The target is dephospho-CoA kinase from an Acidobacteriota bacterium, the enzyme that carries out the last step of coenzyme A synthesis; the binder is a 78-residue minibinder.

Target sequence: MLRVALTGGIGTGKSYCLARFAELGVPVVDADLLAREAVAAGSPGLAEVVARFGPDMLLPDGTLDRQALGRVVFADAGARAQLEAIIHPEVYRRIRVWAATVPPGTPVAMADVPLLFETGHQHDFDRVVVCACAPSVQISRVIARDGLSEADARARRDAQWPIEEKAARADYVIRTDTTFADTGAQVRTILERLKVEG

Starting binder sequence: QKKVASQIRAAEFLILFLDEEEEEELQAAADKVEDDEDDEEAFEEFKELYDEYFEKPSEEIKEALKEFQALYYLFDSF

A model of the two together, with the target as the first chain:
Amino acid sequence: MLRVALTGGIGTGKSYCLARFAELGVPVVDADLLAREAVAAGSPGLAEVVARFGPDMLLPDGTLDRQALGRVVFADAGARAQLEAIIHPEVYRRIRVWAATVPPGTPVAMADVPLLFETGHQHDFDRVVVCACAPSVQISRVIARDGLSEADARARRDAQWPIEEKAARADYVIRTDTTFADTGAQVRTILERLKVEG
Amino acid sequence: QKKVASQIRAAEFLILFLDEEEEEELQAAADKVEDDEDDEEAFEEFKELYDEYFEKPSEEIKEALKEFQALYYLFDSF
């Protein structure tokens, strides 16, 4: 079974592409969901956060106080490194556990990892697929989807690696700034190639 | 509704870059929207305030995203 990462940049149509793979029967997992689970109430990750940063990181209901933790790690590089050392290993452990639940004989399983290259985790997967579009299309899509100002959209795009740098490092690239039909055809073609490679 | 939820999460991150008075003002606007998500006037006031305050720290937000990957997982608003 190939473990494939799907990534892109803000506004590159990654969610559309992921849905197309899922419709074709590819098992999918969301790394952002797994990160939230890694520090959920009762998790070992939350227990480590409390042990390192104190019980003030908890809300009265026993869940993580994200604002309180954000303020601590925002001002302190050592605290940021410690939090990342708790979260990143747990996210990738949960991806491996999820992959082990995929039915035997399944050729391809896909993890949606928005910051794959920025976190340096591209090597944790057998293949990398990048969803790409023109940088101007990234901006117009974020404005339309989220109602952000152009300045806000540009700041968010520019905080990530340039999409063409990700595309150059990918095993496969899906261009999403064409037609929906063309995007779908690229997904099907890439999936057939991934099935042969597995 | 999806835009409302996304903007509220974005405001939680932006507050980290604001002073106490700015934080209180933005939080109060966000609370008003959360109290009645169908109040379009409240949402427009909140959005205008958010956009005004975002301009101030936009370069700081980019640097935080590059250096602090754990913040992305905590706030999920990027």

All structures and binding outcomes described here are computed from modelled interfaces, and none is measured.

The first mutant carries Glu12Ile/Leu16Phe, both in the binder's first helix. The starting sequence has no confidently modelled pose, so the contacts of Glu12 and Leu16 cannot be stated. When Glu12Ile/Leu16Phe is introduced, the complex with the target is predicted to be weaker, and the starting sequence remains the parent sequence. The mutant is not placed confidently either. One mutation replaces a charged side chain with a greasy one and the other enlarges a hydrophobic one, but nothing in the models shows which matters.

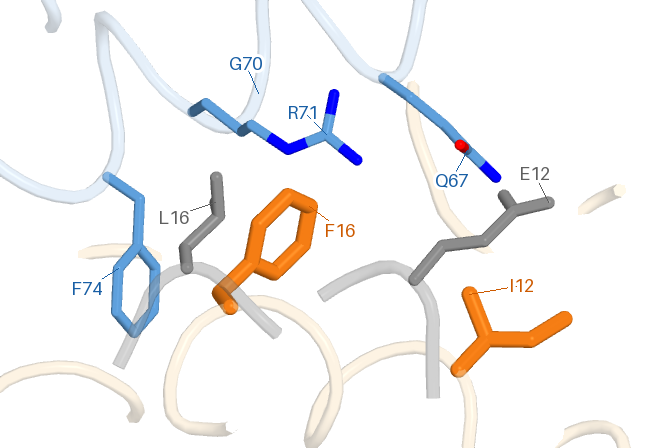
Close-up of Leu16Phe and Glu12Ile, old side chains in gray and new ones in orange, with target residues Gln67, Gly70, Arg71 and Phe74 in blue. Throughout, dashed lines are the polar contacts of just the one model drawn; some don't hold up in repeat predictions, and the text doesn't count them.

The second mutant carries Lys2Arg/Asp76Glu. Lys2 lies near the start of helix 1 and Asp76 in the C-terminal loop; again, the parent sequence offers no reliable contacts for either. Evaluated Lys2Arg/Asp76Glu. This binder is predicted to bind more strongly than the parent sequence, and it becomes the new parent. A confident pose now appears. Binder Arg2 rests against target Arg145 despite their like charges, while binder Glu76 forms a salt bridge with target Arg36. Both mutations preserve charge and lengthen or broaden the side chain, which may help them reach the target, but their contributions cannot be separated.

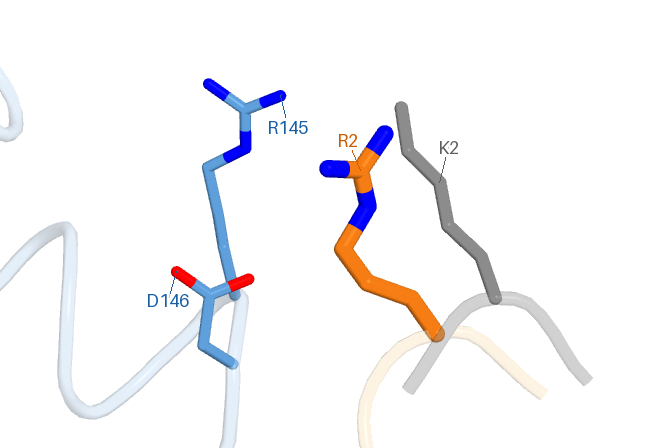
Close-up of Lys2Arg with target residues Arg145 and Asp146.

The third mutant carries Ser77Leu, next to Glu76 in the C-terminal loop. In the parent sequence, Ser77 makes only marginal contact with target Arg156. The sequence containing Ser77Leu is predicted to bind the target much more tightly, and it is carried forward. Leu77 now lies against Arg156 and its backbone hydrogen-bonds to that residue. Nearby, the side chain of binder Tyr72 gains a hydrogen bond to the backbone of Arg156 and a contact with Gln160, giving up one with Pro114, and binder Tyr73 reaches Val91. The likely reason is that leucine offers a larger hydrophobic surface than serine.

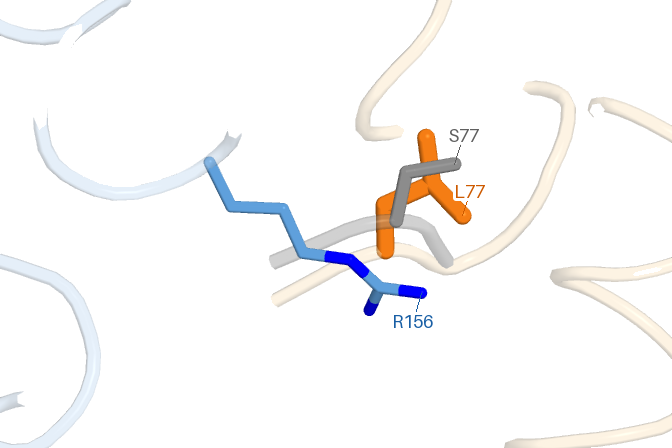
Close-up of Ser77Leu with target residue Arg156.

The next mutant carries Tyr50Phe/Lys62Leu. In the parent sequence, Tyr50 in helix 3 touches and hydrogen-bonds to target Asp152, while Lys62 in helix 4 lies against Ala155, Asp158 and Ala159. When Tyr50Phe/Lys62Leu is introduced, the complex with the target is predicted to be much weaker, so the parent sequence stands. Phe50 still touches Asp152 but without the hydrogen bond, and Leu62 keeps all three of its predecessor's contacts. Farther away, Glu76 loses Arg36 and the backbone of Phe78 loses its hydrogen bond to Arg145, while Gln7 gains a contact with Gly147. Both mutations remove polar character beside acidic target residues, a plausible cost, though the pair does not show which one dominates.

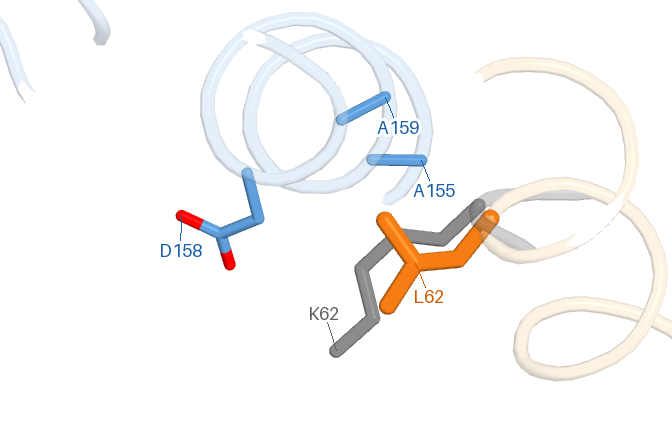
Close-up of Lys62Leu with target residues Ala155, Asp158 and Ala159.

Phe17Ile follows, in helix 1, where the parent's Phe17 stacks its bulk against target Phe74. Evaluated Phe17Ile. This binder is predicted to bind far more weakly than the parent sequence, which is retained. Ile17 still touches Phe74. Gln7 gains Gly147 and Tyr50 gains Leu148 and Ser149, whereas Glu76 loses Arg36. Losing an aromatic ring beside another aromatic residue may contribute, but the contacts do not account for so large a drop.

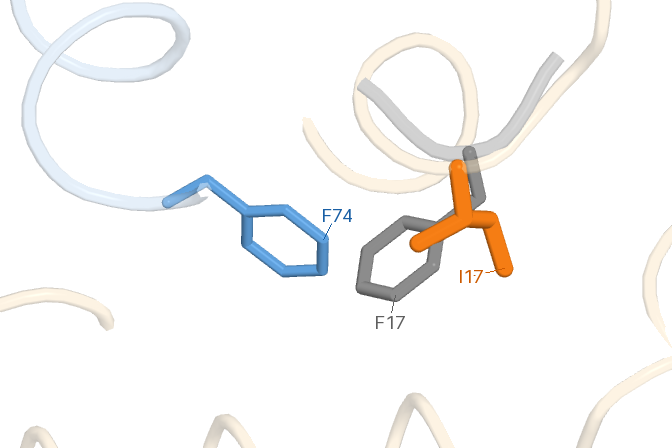
Close-up of Phe17Ile with target residue Phe74.

The next mutation is Phe75His, in helix 5. Phe75 in the parent sequence rests against target Arg66. The sequence containing Phe75His is predicted to bind the target much more loosely, and the parent is unchanged. The mutant loses its confident placement, so no new contacts can be read for His75. Histidine is smaller and more polar than phenylalanine, which probably makes it a poorer hydrophobic partner here.

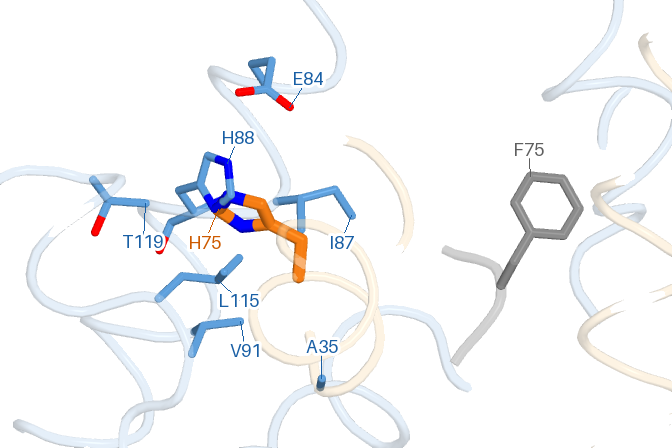
Close-up of Phe75His, laid onto the earlier design's pose, with target residues Ala35, Glu84, Ile87, His88, Val91, Leu115 and Thr119.

The next mutant carries Phe13Thr/Tyr73Phe. Phe13, in helix 1, only grazes target Gln67. Tyr73, in helix 5, is far more engaged, lying among Ala35, Ile87, His88, Val91 and Leu115 of the target. When Phe13Thr/Tyr73Phe is introduced, the complex with the target is predicted to be much weaker, and the parent sequence stays in place. Neither new residue has a confident pose. The double mutant removes both an aromatic ring at position 13 and a hydroxyl group at position 73; either loss could be responsible.

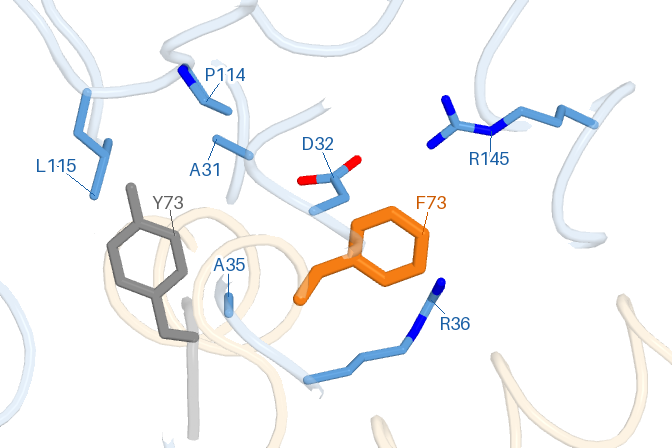
Close-up of Tyr73Phe, laid onto the earlier design's pose, with target residues Ala31, Asp32, Ala35, Arg36, Pro114, Leu115 and Arg145.

Lys66Leu changes helix 4, where Lys66 of the parent sequence lies against target Ala159. Evaluated Lys66Leu. This binder is predicted to bind far more weakly than the parent sequence, which is kept. Leu66 has no confident placement. A contact with alanine alone would not seem to demand lysine, so the lost positive charge, in a region containing target Asp158, is the more likely problem.

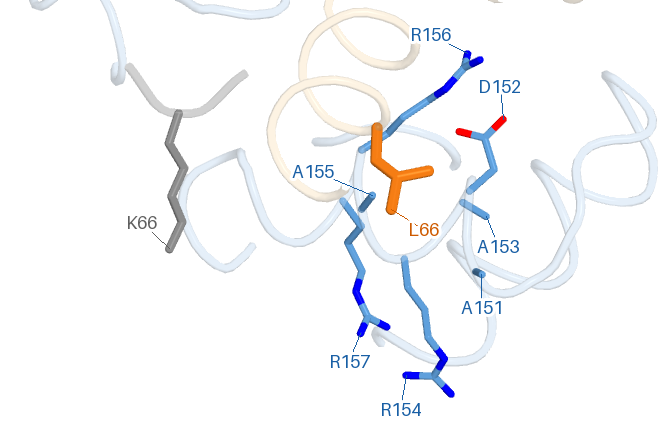
Close-up of Lys66Leu, laid onto the earlier design's pose, with target residues Ala151, Asp152, Ala153, Arg154, Ala155, Arg156 and Arg157.

The next mutant carries Phe54Trp/Leu77Glu. In the parent sequence, Phe54 of helix 3 rests against target Ala151 and Asp152, and Leu77 covers Arg156 while its backbone hydrogen-bonds to the same residue. The sequence containing Phe54Trp/Leu77Glu is predicted to bind the target much more loosely, leaving the parent as it was. The model places neither Trp54 nor Glu77 confidently. Glutamate could in principle attract Arg156, but it gives up leucine's hydrophobic surface; tryptophan is also bulkier than phenylalanine, so the fault cannot be assigned.

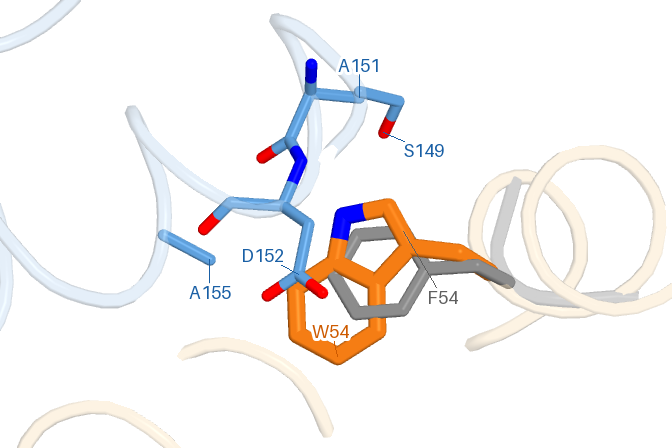
Close-up of Phe54Trp, laid onto the earlier design's pose, with target residues Ser149, Ala151, Asp152 and Ala155.

Tyr50Ile returns to helix 3, this time alone. The parent's Tyr50 has its contact and hydrogen bond with target Asp152. When Tyr50Ile is introduced, the complex with the target is predicted to be much weaker, and the mutation is not carried forward. Ile50 merely brushes Ser149 and Asp152. The neighbouring binder residue Asp51 picks up hydrogen bonds to Ser149 and to the backbone of Ala151, but Lys62 loses Ala155 and Asp158, and Leu65 loses Arg156. Isoleucine cannot replace tyrosine's side-chain hydrogen bond, a likely part of the cost.

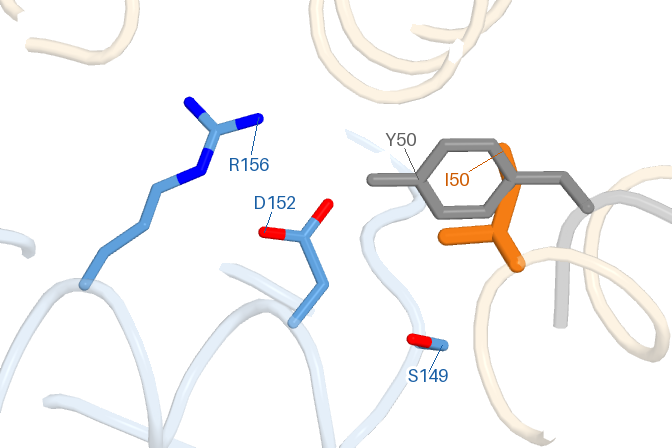
Close-up of Tyr50Ile with target residues Ser149, Asp152 and Arg156.

The next mutant carries Glu12Ser/Leu74Pro. The backbone of Glu12 in helix 1 hydrogen-bonds to target Gln67; Leu74 in helix 5 touches Leu69, and its backbone hydrogen-bonds to Arg66. Evaluated Glu12Ser/Leu74Pro. This binder is predicted to bind far more weakly than the parent sequence, which remains in use. No confident contacts survive at either position. Proline within a helix tends to disrupt it, so Leu74Pro is the likelier culprit, though the pair does not prove this.

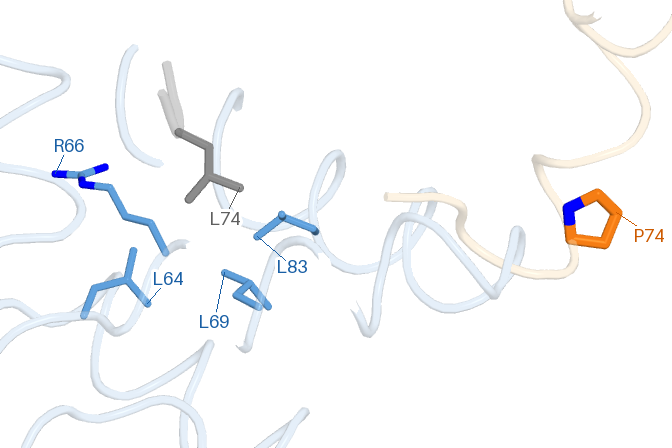
Close-up of Leu74Pro, laid onto the earlier design's pose, with target residues Leu64, Arg66, Leu69 and Leu83.

The next mutant carries Tyr72Leu/Leu77Phe. Tyr72 in helix 5 lies against target Leu115, Ala159 and Gln160, and its side chain hydrogen-bonds to the backbone of Arg156. Leu77 touches Arg156 and bonds to it through its own backbone. The sequence containing Tyr72Leu/Leu77Phe is predicted to bind the target much more loosely, and the parent sequence holds. Both new residues lack a confident pose. Leucine at position 72 cannot make tyrosine's side-chain hydrogen bond, which may matter, but the effect of Phe77 is not isolated.

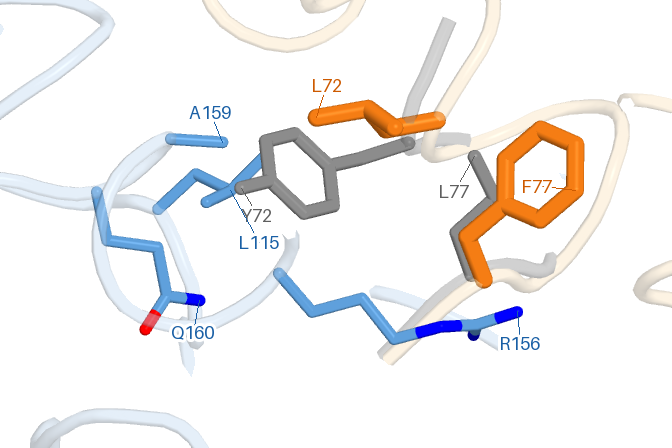
Close-up of Tyr72Leu and Leu77Phe with target residues Leu115, Arg156, Ala159 and Gln160.

Leu65Trp alters helix 4, where the parent's Leu65 lies against target Arg156 and Ala159. When Leu65Trp is introduced, the complex with the target is predicted to be much weaker, so leucine is retained. Trp65 is not confidently placed. Its much larger side chain probably does not fit the space that leucine occupies.

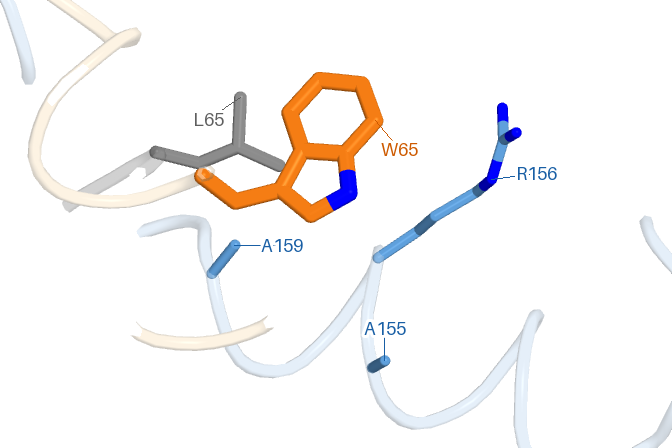
Close-up of Leu65Trp with target residues Ala155, Arg156 and Ala159.

Gln69Pro falls on the first residue of helix 5. In the parent sequence, the backbone of Gln69 hydrogen-bonds to target Glu84, and the residue touches Leu115 and Glu118. Evaluated Gln69Pro. This binder is predicted to bind more strongly than the parent sequence, and it becomes the new parent. Pro69 makes only slight contact with Glu84, His88 and Leu115, so the contacts do not explain the gain. Proline is well tolerated at the start of a helix and may stiffen the binder there.

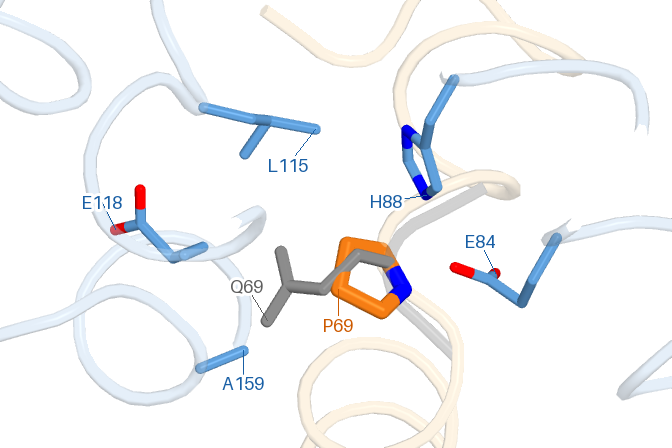
Close-up of Gln69Pro with target residues Glu84, His88, Leu115, Glu118 and Ala159.

Lys66Arg revisits helix 4, where Lys66 still rests against target Ala159. The sequence containing Lys66Arg is predicted to bind the target with essentially unchanged tightness, and the parent sequence is kept. Arg66 maintains the Ala159 contact and adds a side-chain hydrogen bond to the backbone of Asp158. Elsewhere, Ser6 loses its hydrogen bond to Asp146 and Gln7 loses its own to the backbone of Gly147, which may offset the gain. Arginine preserves the positive charge that leucine removes at this position.

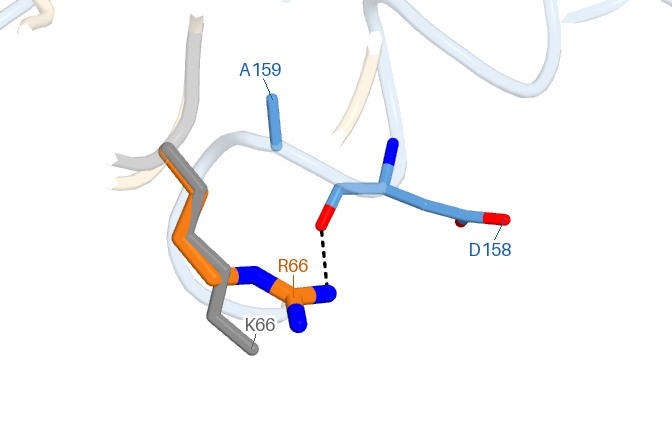
Close-up of Lys66Arg with target residues Asp158 and Ala159.

The best sequence overall therefore combines Lys2Arg, Asp76Glu, Ser77Leu and Gln69Pro, and is predicted to bind far more strongly than the starting sequence.

Best binder sequence: QRKVASQIRAAEFLILFLDEEEEEELQAAADKVEDDEDDEEAFEEFKELYDEYFEKPSEEIKEALKEFPALYYLFELF

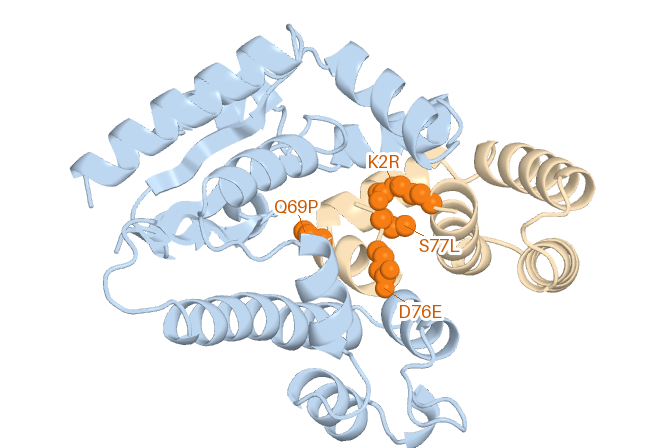
The whole final complex, with the target in pale blue, the binder in pale orange and the side chains that differ from the start as orange spheres.

The predictions favor a binder that lays a largely hydrophobic C-terminal segment on this target and surrounds it with well-placed charges. Position 77 wants leucine against target Arg156: serine is clearly poorer, while glutamate and phenylalanine appear only in weaker double mutants. Tyrosine is favored at 72 and 73, where it combines ring contacts with polar capacity, although neither position is tested alone. Phenylalanine at 75, beside Arg66, and at 17, beside Phe74, outperforms the single replacements tried. Leucine suits position 65, where tryptophan is probably too large.

On helix 3, Tyr50 should keep its hydrogen bond to Asp152. On helix 4, position 66 needs a positive charge, with lysine and arginine nearly equivalent; Lys62, near Asp158, is probably best left basic too. At the binder's N-terminus, Arg2 forms a salt bridge with Asp146 in the final model, and at the other end Glu76 pairs with Arg66. Proline is favored at position 69, where helix 5 begins, but is best avoided deeper in that helix, as at 74, with the caution that this mutation is tested only alongside another.